A methionine sits near the middle of this site, its long, greasy side chain lying on the outer face of a helix. Around it the surface is mixed: acidic and basic residues share the helix, while the neighbouring strands offer nonpolar patches and aromatic rings. The target is NapD, a bacterial chaperone involved in the maturation of the periplasmic nitrate reductase, and the binder is an antibody Fv, a heavy and a light variable domain.

Target, NapD: MSTGDEYHVASFVALVDHDEVSNVRSHIETLPGGEVHIQSETGKLVFTIEAPTHNHIAKQMDLLKDLQGMLSLAPVYHQYISE

Starting binder, heavy then light: VH: EVKLQESGGGLVQPGGSLKLSCATSGFTFSDYIMYWVRQTPEKRLEWVAYIGLDGSDTYYPDTVKGRFTISRDNAKNTLYLQMSRLKSEDTAMYYCARLGDDGILDYWGQGTTVTVSS VL: DIVLTQSPSSLSASLGDTITITCHASQNVNNALSWYQQKPGNIPKLLIYKASTLHTGVPSRFSGSGSGTGFTLTISSLQPEDIATYYCQQLGFVATTFGGGTKLEIK

Predicted structure:
């Protein structure tokens, strides 16, 4: 890997309207670097996004905040990962 | 050469309002997340606002939430901070800062002073 | 809120000395820890990010180490221009906090 291959990982907690959880989960899992780790019966999702830069993740966060059924979205930590 | 220059500070009474500006040049402004960071008279550094690339995504610490509004005009390469219901504890030097691709505040402006005093 | 506690709050040292400054985070911040230098009358300047990566143009006598909750800034071969206050900073994804600062004087 090149010297510019460091990655960022951010984790998020989302609360999603019960009727929209499957749609929101599917959307997150189709994002480049998106992965859902926990889904509760009440519509809580815990997921991560990894990307080459902070800005890539921030763009995805902006889009997710506007999804139908997204009640709240909170970033909870950030980590740098090197190859 | 990356340049950031704040303006709009001054003396204001408690409960008053000010709007700060940050003029930028030397980089593609719309590609960068921006912060407002303040330094208190006790030399403590505190973030006060975050704004995403197109201006639609904003965040604030609880200390200023509901009182401060960050905005940007990407066509004019300018960042703003609207401050309302100012308190004495808001007295500080206010900096605009650019968040680099590595998740760091790599460039800061020279700052503009806000003094909230009766 | 993540609290960063710097130690010492002030430090006096001689030219040529090697000094260390520590930063303790109240919870795990992984490697997302930066160090800034603020000379008297000036704005903060980034020295180190990602715990140990020197920012462009920073002399190699500056180094950083640590992860998780404990971090150290080391300055070797102190020079007169190193008179400054040093701050650690953590950046979550959005929220960020700074340490209280360490004022370095050269006697």
């Amino acid at each position: 890997m090149s010297t510019g291959d460091e990655y960022h990982v951010a984790s998020f907690v989302a609360l999603v309207d019960h009727d929209e959880v499957s749609n929101v989960r599917s959307h997150i899992e189709t994002l480049p670097g998106g992965e859902v780790h926990i889904q509760s019966e009440t519509g809580k999702l815990v997921f991560t996004i990894e990307a080459p830069t902070h800005n890539h993740i921030a763009k995805q966060m902006d889009l997710l905040k506007d999804l139908q059924g997204m009640l709240s979205l909170a970033p909870v930590y950030h980590q740098y990962i090197s190859e | 050469e990356v340049k950031l220059q704040e303006s709009g500070g001054g003396l204001v009474q408690p409960g008053g309002s000010l709007k700060l500006s940050c003029a930028t040049s030397g980089f593609t402004f719309s590609d960068y997340i921006m912060y407002w960071v303040r330094q208190t008279p006790e030399k403590r550094l505190e973030w006060v606002a975050y704004i995403g690339l197109d201006g639609s995504d904003t965040y604030y610490p609880d200390t200023v939430k509901g009182r401060f509004t960050i905005s940007r005009d990407n066509a004019k390469n300018t960042l703003y901070l609207q401050m309302s219901r100012l308190k004495s504890e808001d007295t500080a030097m206010y900096y605009c800062a650019r968040l680099g691709d590595d998740g760091i505040l790599d460039y800061w402006g020279q700052g503009t002073t806000v003094t909230v005093s009766s | 809120d993540i609290v960063l506690t710097q130690s010492p709050s002030s430090l006096s040292a001689s030219l040529g000395d090697t000094i260390t400054i520590t930063c303790h985070a109240s919870q795990n911040v992984n490697n997302a820890l930066s160090w800034y230098q603020q000379k008297p009358g000036n704005i903060p300047k980034l020295l180190i990010y990602k715990a140990s990566t020197l920012h462009t143009g920073v002399p190699s006598r500056f180094s950083g180490s640590g992860s998780g909750t404990g971090f150290t800034l080391t300055i070797s071969s102190l020079q007169p221009e190193d008179i400054a206050t040093y701050y650690c900073q953590q950046l979550g994804f959005v929220a960020t906090t700074f340490g209280g600062g360490t004022k370095l004087e050269i006697k």

The methionine is Met61. Its helix also carries His54, Asn55, Ile57, Ala58, Lys59, Asp62, Lys65 and Asp66, and the strands bring Glu6, Ala10, Phe12, Leu73, Pro75, His78 and Tyr80. Binder residues carry the prefix H: or L:, and every chain is numbered straight through from its first residue. No lab measurement stands behind anything here: the structures are predicted, and each effect is called from how a structure prediction model scores the interface. Each variant is built on the incumbent, the best design up to that point. For the starting design, the model finds no placement on NapD that can be trusted.

The first variant changes one residue in each chain's first loop, H:D31S in CDR-H1 and L:N31L in CDR-L1. Predicted binding affinity following H:D31S + L:N31L turns out lower, so the starting design stays the incumbent. The heavy edit removes a negative charge, and the light edit swaps a polar side chain for a nonpolar one. Neither version settles reliably on the target, so the contacts can't explain the drop or divide it between the edits.

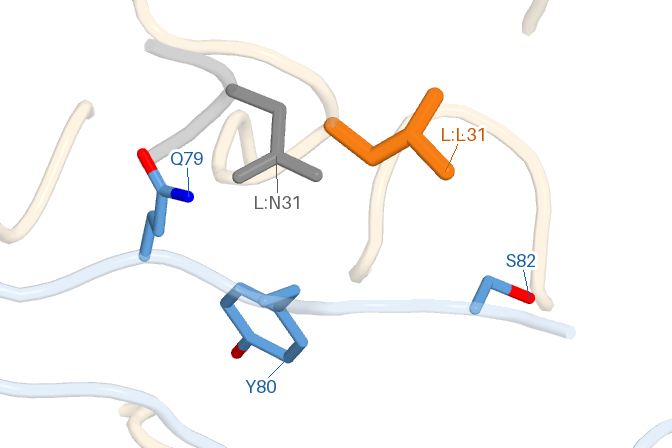
L:N31L in close-up, with the old side chain in gray, the new one in orange, and the target's Gln79, Tyr80 and Ser82 in blue. In every panel, a dashed line is a polar contact in that particular model; only those that persist from model to model count as bonds in the text.

Next come two light-chain edits, L:N30S in CDR-L1 and L:K50R in CDR-L2. My guess is that L:N30S + L:K50R weakens binding, and neither is kept. Asparagine to serine shortens a polar side chain, while lysine to arginine keeps the positive charge on a bulkier group. Again there is no dependable placement before or after, so the reason stays open.

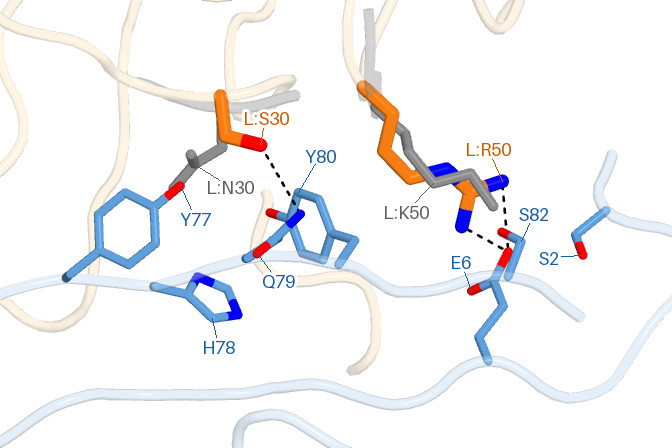
L:K50R and L:N30S, drawn with target residues including Glu6, His78 and Tyr80.

The following variant is a single edit in CDR-H2, where H:Asp57 becomes serine. Checked H:D57S in silico; it looks like a binder upgrade, and it becomes part of the incumbent. The aspartate had no trustworthy contact to describe. H:Ser57 is modelled hydrogen bonding to the target's Asp62 and Lys65. A likely reason is charge: serine is neutral, so it can sit beside Asp62 without the repulsion an aspartate would bring.

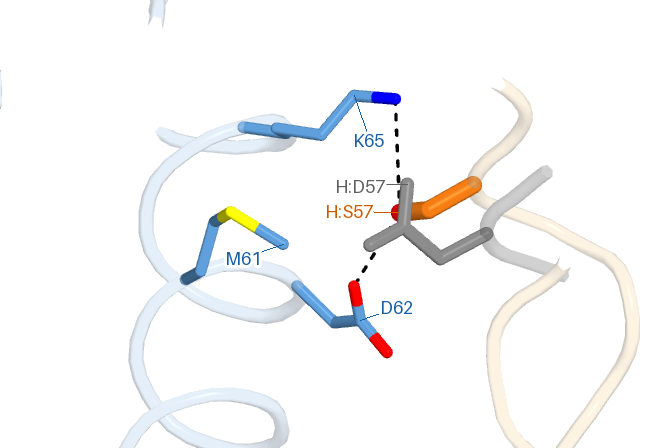
H:D57S beside the target's Met61, Asp62 and Lys65.

One position earlier in the same loop, H:Ser56 is changed to threonine. Predicted binding affinity following H:S56T turns out about unchanged, and the incumbent keeps its serine. Either residue only grazes the target's Lys65. The two side chains are both small and both carry a hydroxyl, which probably is why the swap matters so little.

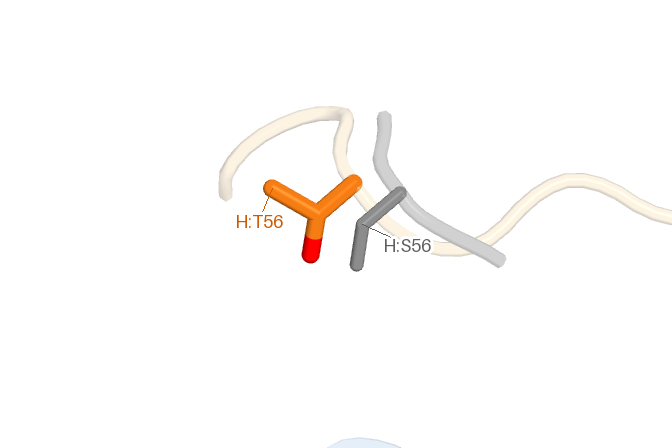
H:S56T, with no target residue close enough to be drawn.

In CDR-L1, L:Val29 is cut back to glycine. My guess is that L:V29G weakens binding, so the valine stays. In the incumbent, L:Val29 has no more than a faint contact with the target's His78; with glycine, the model no longer finds a placement to rely on. So slight a contact seems too little to explain the loss, and the model doesn't show what else is at work.

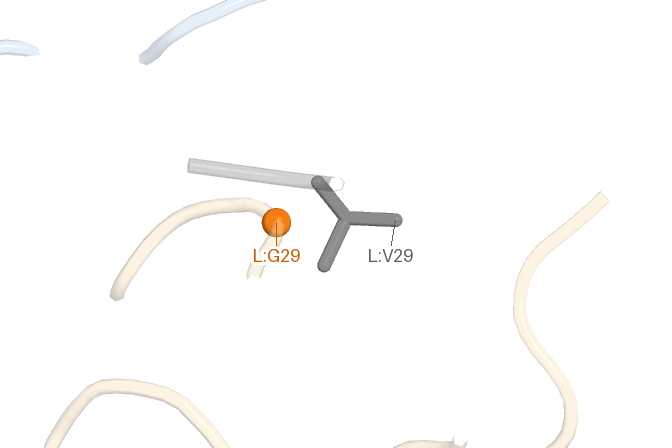
L:V29G, with no target residue close enough to be drawn.

H:Ile33, in CDR-H1, is trimmed by one carbon to valine. Checked H:I33V in silico; it looks like a binder upgrade, and the valine is carried forward. The isoleucine touches the target's His54, Asn55 and Ala58 only lightly, whereas the valine's backbone hydrogen bonds to Asn55. Other contacts appear too: H:Tyr50 now rests against Met61, H:Leu53 hydrogen bonds through its backbone to Asp62, and H:Tyr59 reaches the backbone of Leu73. H:Asp31 gives up its own backbone hydrogen bond to Asn55. Perhaps the smaller side chain lets the heavy chain settle closer.

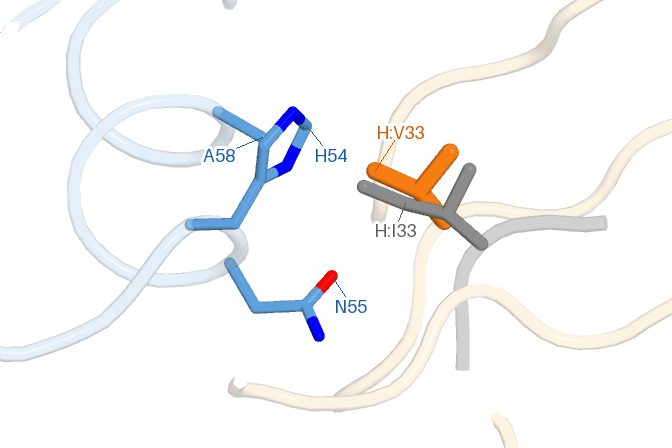
H:I33V near the target's His54, Asn55 and Ala58.

L:Phe93, in CDR-L3, lies in the nonpolar heart of the site, and here it becomes methionine. Predicted binding affinity following L:F93M turns out about unchanged, so the phenylalanine remains for now. It is buried against Ala10, Phe12, His54, Ile57, Ala58, Met61, Pro75 and His78, and its backbone hydrogen bonds to His54. Methionine keeps all of that except the contact with His78, though H:Tyr50 also loses its touch on Met61. Both side chains are large and nonpolar, which plausibly makes them interchangeable here.

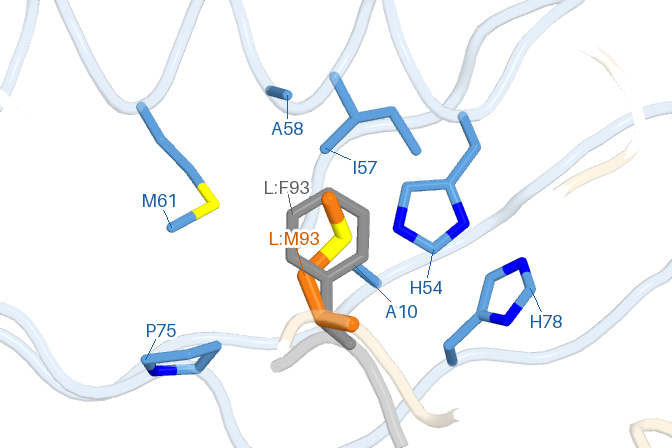
L:F93M among target residues including His54, Ile57, Met61 and Pro75.

Two CDR-H2 edits are then tried together, H:L53I and H:Y59T. My guess is that H:L53I + H:Y59T weakens binding, and both are dropped. H:Leu53 sits against Ala58; isoleucine shifts to Asn55 and Lys59 but keeps the backbone hydrogen bond to Asp62. H:Tyr59 packs on Pro75 and hydrogen bonds to the backbone of Leu73, and threonine trades both for a glancing contact with Lys65. New hydrogen bonds from H:Ser57 to Lys65, and from L:Asn30 and L:Leu91 to His78, don't make up for it. The lost tyrosine contacts look the more costly, but this pair can't prove it.

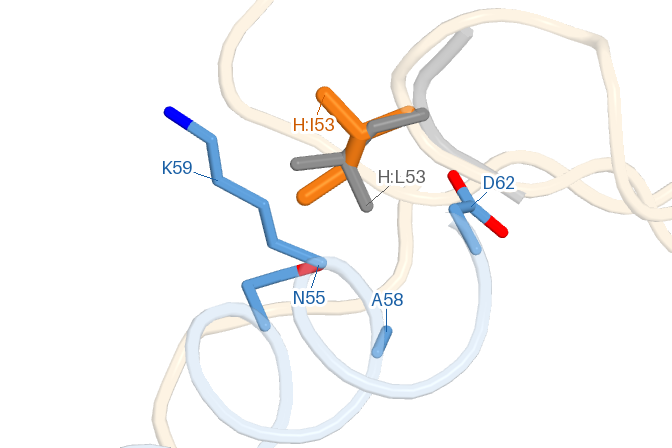
H:L53I near the target's Asn55, Ala58, Lys59 and Asp62.

H:Tyr50, at the start of CDR-H2, is replaced by leucine. Checked H:Y50L in silico; it looks like a severe binder downgrade, and the tyrosine stays. It rests against Met61 in the incumbent, and with leucine the trusted placement disappears altogether. Leucine is nonpolar but has neither ring nor hydroxyl, and one of those may be needed. The Met61 contact can't be the whole story, since L:F93M loses it at no predicted cost.

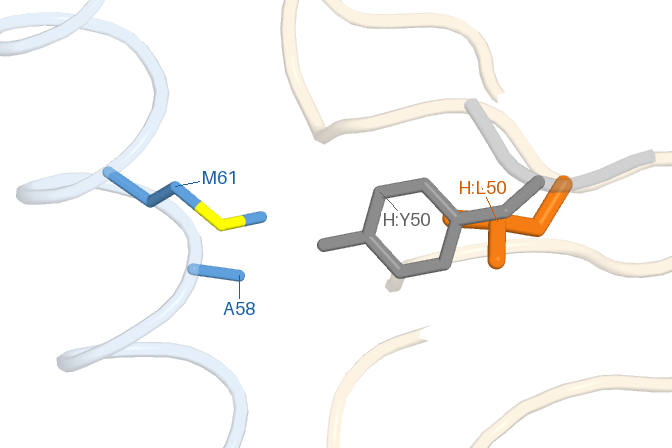
H:Y50L near the target's Ala58 and Met61.

L:F93M returns, this time alongside L:N31I in CDR-L1. Predicted binding affinity following L:N31I + L:F93M turns out higher, and both edits are carried forward. L:F93M alone made about no difference on this same incumbent, so the gain seems to depend on L:N31I, at least with methionine at 93. Both asparagine and isoleucine lie against the target's Tyr80, so the contact list looks the same. Isoleucine is nonpolar, which may suit that aromatic ring better. The earlier leucine at L:31 came with another edit and no reliable placement, so it neither supports nor refutes this.

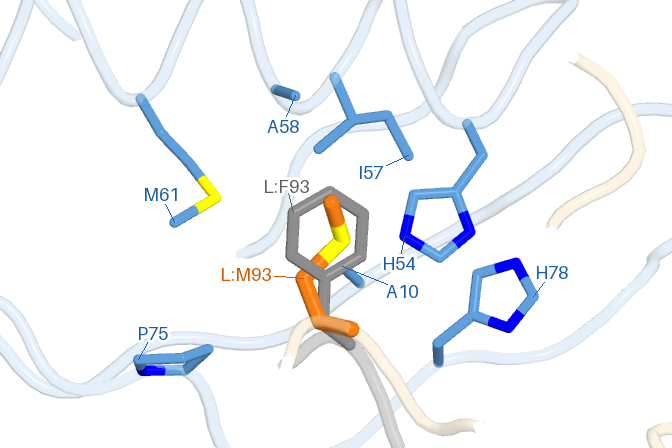
L:F93M, the methionine again shown with target residues including His54, Ile57, Met61 and Pro75.

The next pair sits in the heavy chain, H:Y32N in CDR-H1 and H:D54S in CDR-H2. My guess is that H:Y32N + H:D54S strengthens binding, and both join the incumbent. Position 32 brushes Asn55 either way. H:Asp54 places a negative charge close to Asp62 and Asp66; H:Ser54 keeps the backbone hydrogen bond to Asp62 and adds one from its side chain. Relief from that repulsion is a reasonable explanation, though the edits were never separated. Elsewhere, H:Asp31 and L:Gly92 gain backbone hydrogen bonds to Asn55 and His54, and L:Met93 reaches His78. In exchange, backbone hydrogen bonds from H:Val33 and H:Leu99 to Asn55, and from H:Asp102 to Tyr80, are lost.

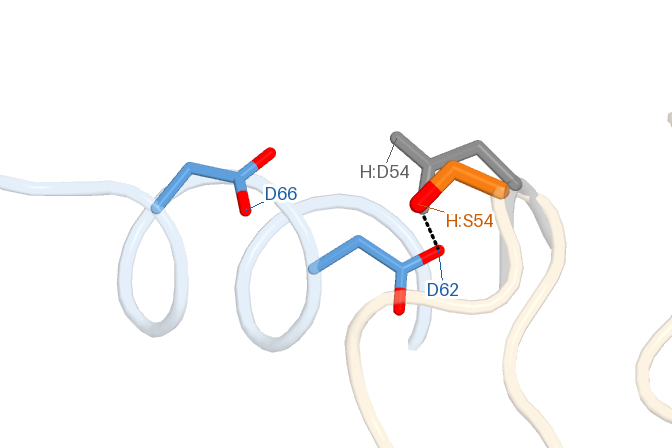
H:D54S beside the target's Asp62 and Asp66.

H:Tyr59 comes up again, alone this time and changed to leucine. Checked H:Y59L in silico; it looks like a severe binder downgrade, and the edit is rejected. The tyrosine lies against Met61 and Pro75 and hydrogen bonds to the backbone of Leu73. With leucine, the model can't place the binder reliably. Leucine is greasy enough for the nonpolar neighbours but can't form the hydrogen bond, which may be what is missed.

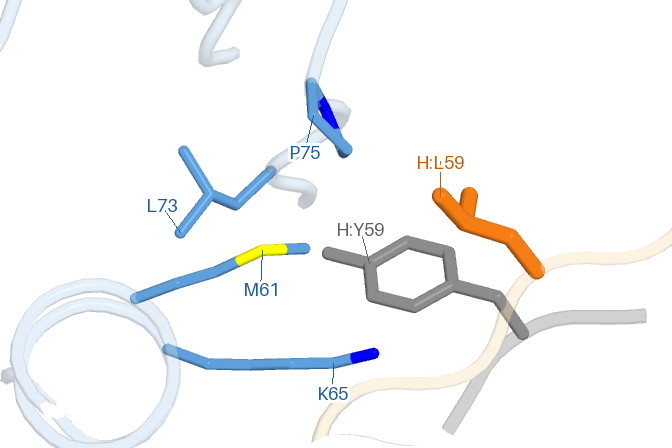
H:Y59L near the target's Met61, Lys65, Leu73 and Pro75.

The same tyrosine is also tried as valine. Predicted binding affinity following H:Y59V turns out far lower, and H:Tyr59 stays. Valine holds no steady contact with the target. H:Ser54 and H:Ser56 come away from Asp62, and H:Asp31 loses its backbone hydrogen bond to Asn55, while H:Val33, H:Leu99 and H:Asp102 regain theirs. Valine is smaller still and equally unable to hydrogen bond through its side chain, which fits the result with leucine.

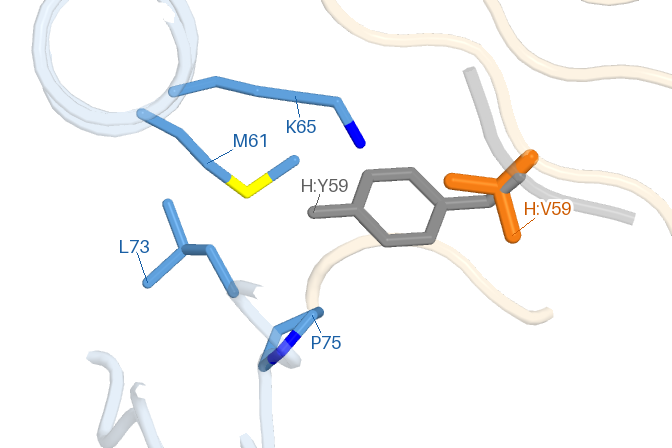
H:Y59V near the target's Met61, Lys65, Leu73 and Pro75.

H:Leu53 is now changed to asparagine by itself. My guess is that H:L53N leaves binding about unchanged, so the leucine is retained. It swaps contact with Ala58 for contact with Lys59 and keeps the backbone hydrogen bond to Asp62, while H:Asp31 gains a salt bridge with Lys59. Since the backbone bond survives either way, the side chain here may matter less.

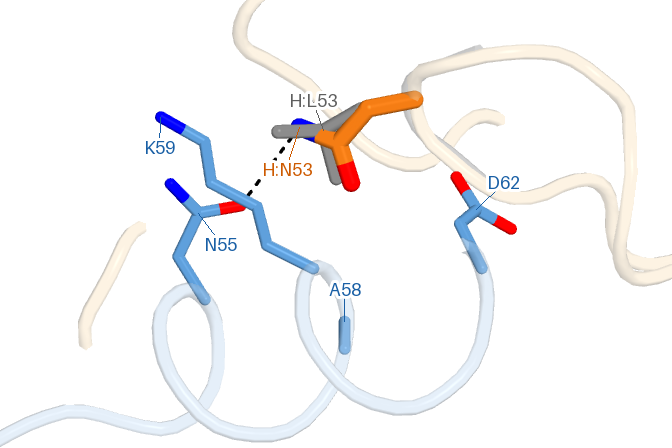
H:L53N near the target's Asn55, Ala58, Lys59 and Asp62.

Another pair spans both chains, H:S57N in CDR-H2 and L:V94Y in CDR-L3. Checked H:S57N + L:V94Y in silico; it looks like a severe binder downgrade, and neither edit is kept. H:Asn57 still hydrogen bonds to the backbone of Met61 and to Asp62 through its side chain, and it adds contact with Lys65, but its backbone hydrogen bond to Asp62 is gone. L:94 touches Pro75 as either residue. H:Tyr59 also loses its hydrogen bond to Leu73, H:Ser56 its contact with Asp62, and H:Asp31 its bond to Asn55, while H:Val33 and H:Leu99 regain theirs. Both new side chains are bulkier, so crowding is possible, but which one does the harm is unknown.

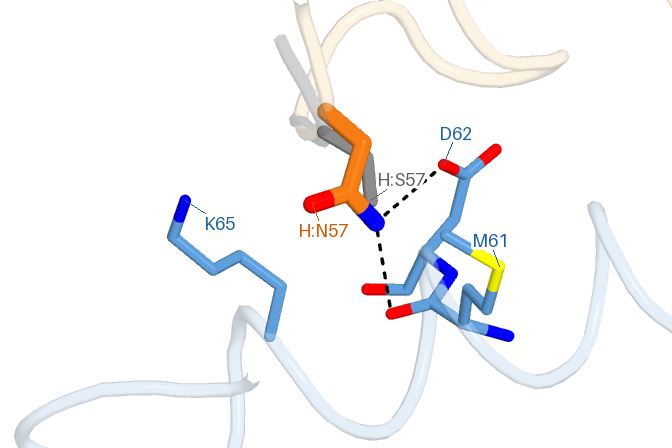
H:S57N beside the target's Met61, Asp62 and Lys65.

The best design overall is therefore the incumbent carrying H:I33V, H:Y32N, H:D54S, H:D57S, L:N31I and L:F93M. It is predicted to be far better than the start, with an interface the model now places confidently.

Best design, heavy then light: VH: EVKLQESGGGLVQPGGSLKLSCATSGFTFSDNVMYWVRQTPEKRLEWVAYIGLSGSSTYYPDTVKGRFTISRDNAKNTLYLQMSRLKSEDTAMYYCARLGDDGILDYWGQGTTVTVSS VL: DIVLTQSPSSLSASLGDTITITCHASQNVNIALSWYQQKPGNIPKLLIYKASTLHTGVPSRFSGSGSGTGFTLTISSLQPEDIATYYCQQLGMVATTFGGGTKLEIK

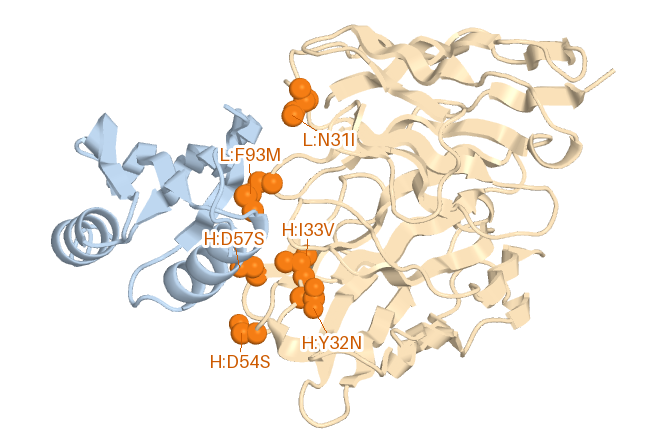
The whole complex, with NapD in pale blue, the binder in pale orange, and the side chains that differ from the start as orange spheres.

What does this target want from a binder? The predictions favor a tyrosine at H:59, against Met61 and Pro75 and within reach of Leu73's backbone; leucine and valine each fail badly there. They favor tyrosine over leucine at H:50 as well. Facing Asp62, they favor small, neutral, hydrogen-bonding side chains: serine at H:57 and, less certainly because it arrived with H:Y32N, serine at H:54. Extra negative charge near Asp62 and Asp66 is best avoided. The nonpolar pocket around Ile57 and Met61 takes a large, greasy side chain at L:93, phenylalanine or methionine. Isoleucine at L:31 appears to suit Tyr80, and L:Lys50 is modelled in a salt bridge with Glu6, so its positive charge looks worth keeping. H:53 and H:56 tolerate the single swaps tried, which leaves them freer for further changes. Whether any of these designs really binds NapD is still unknown.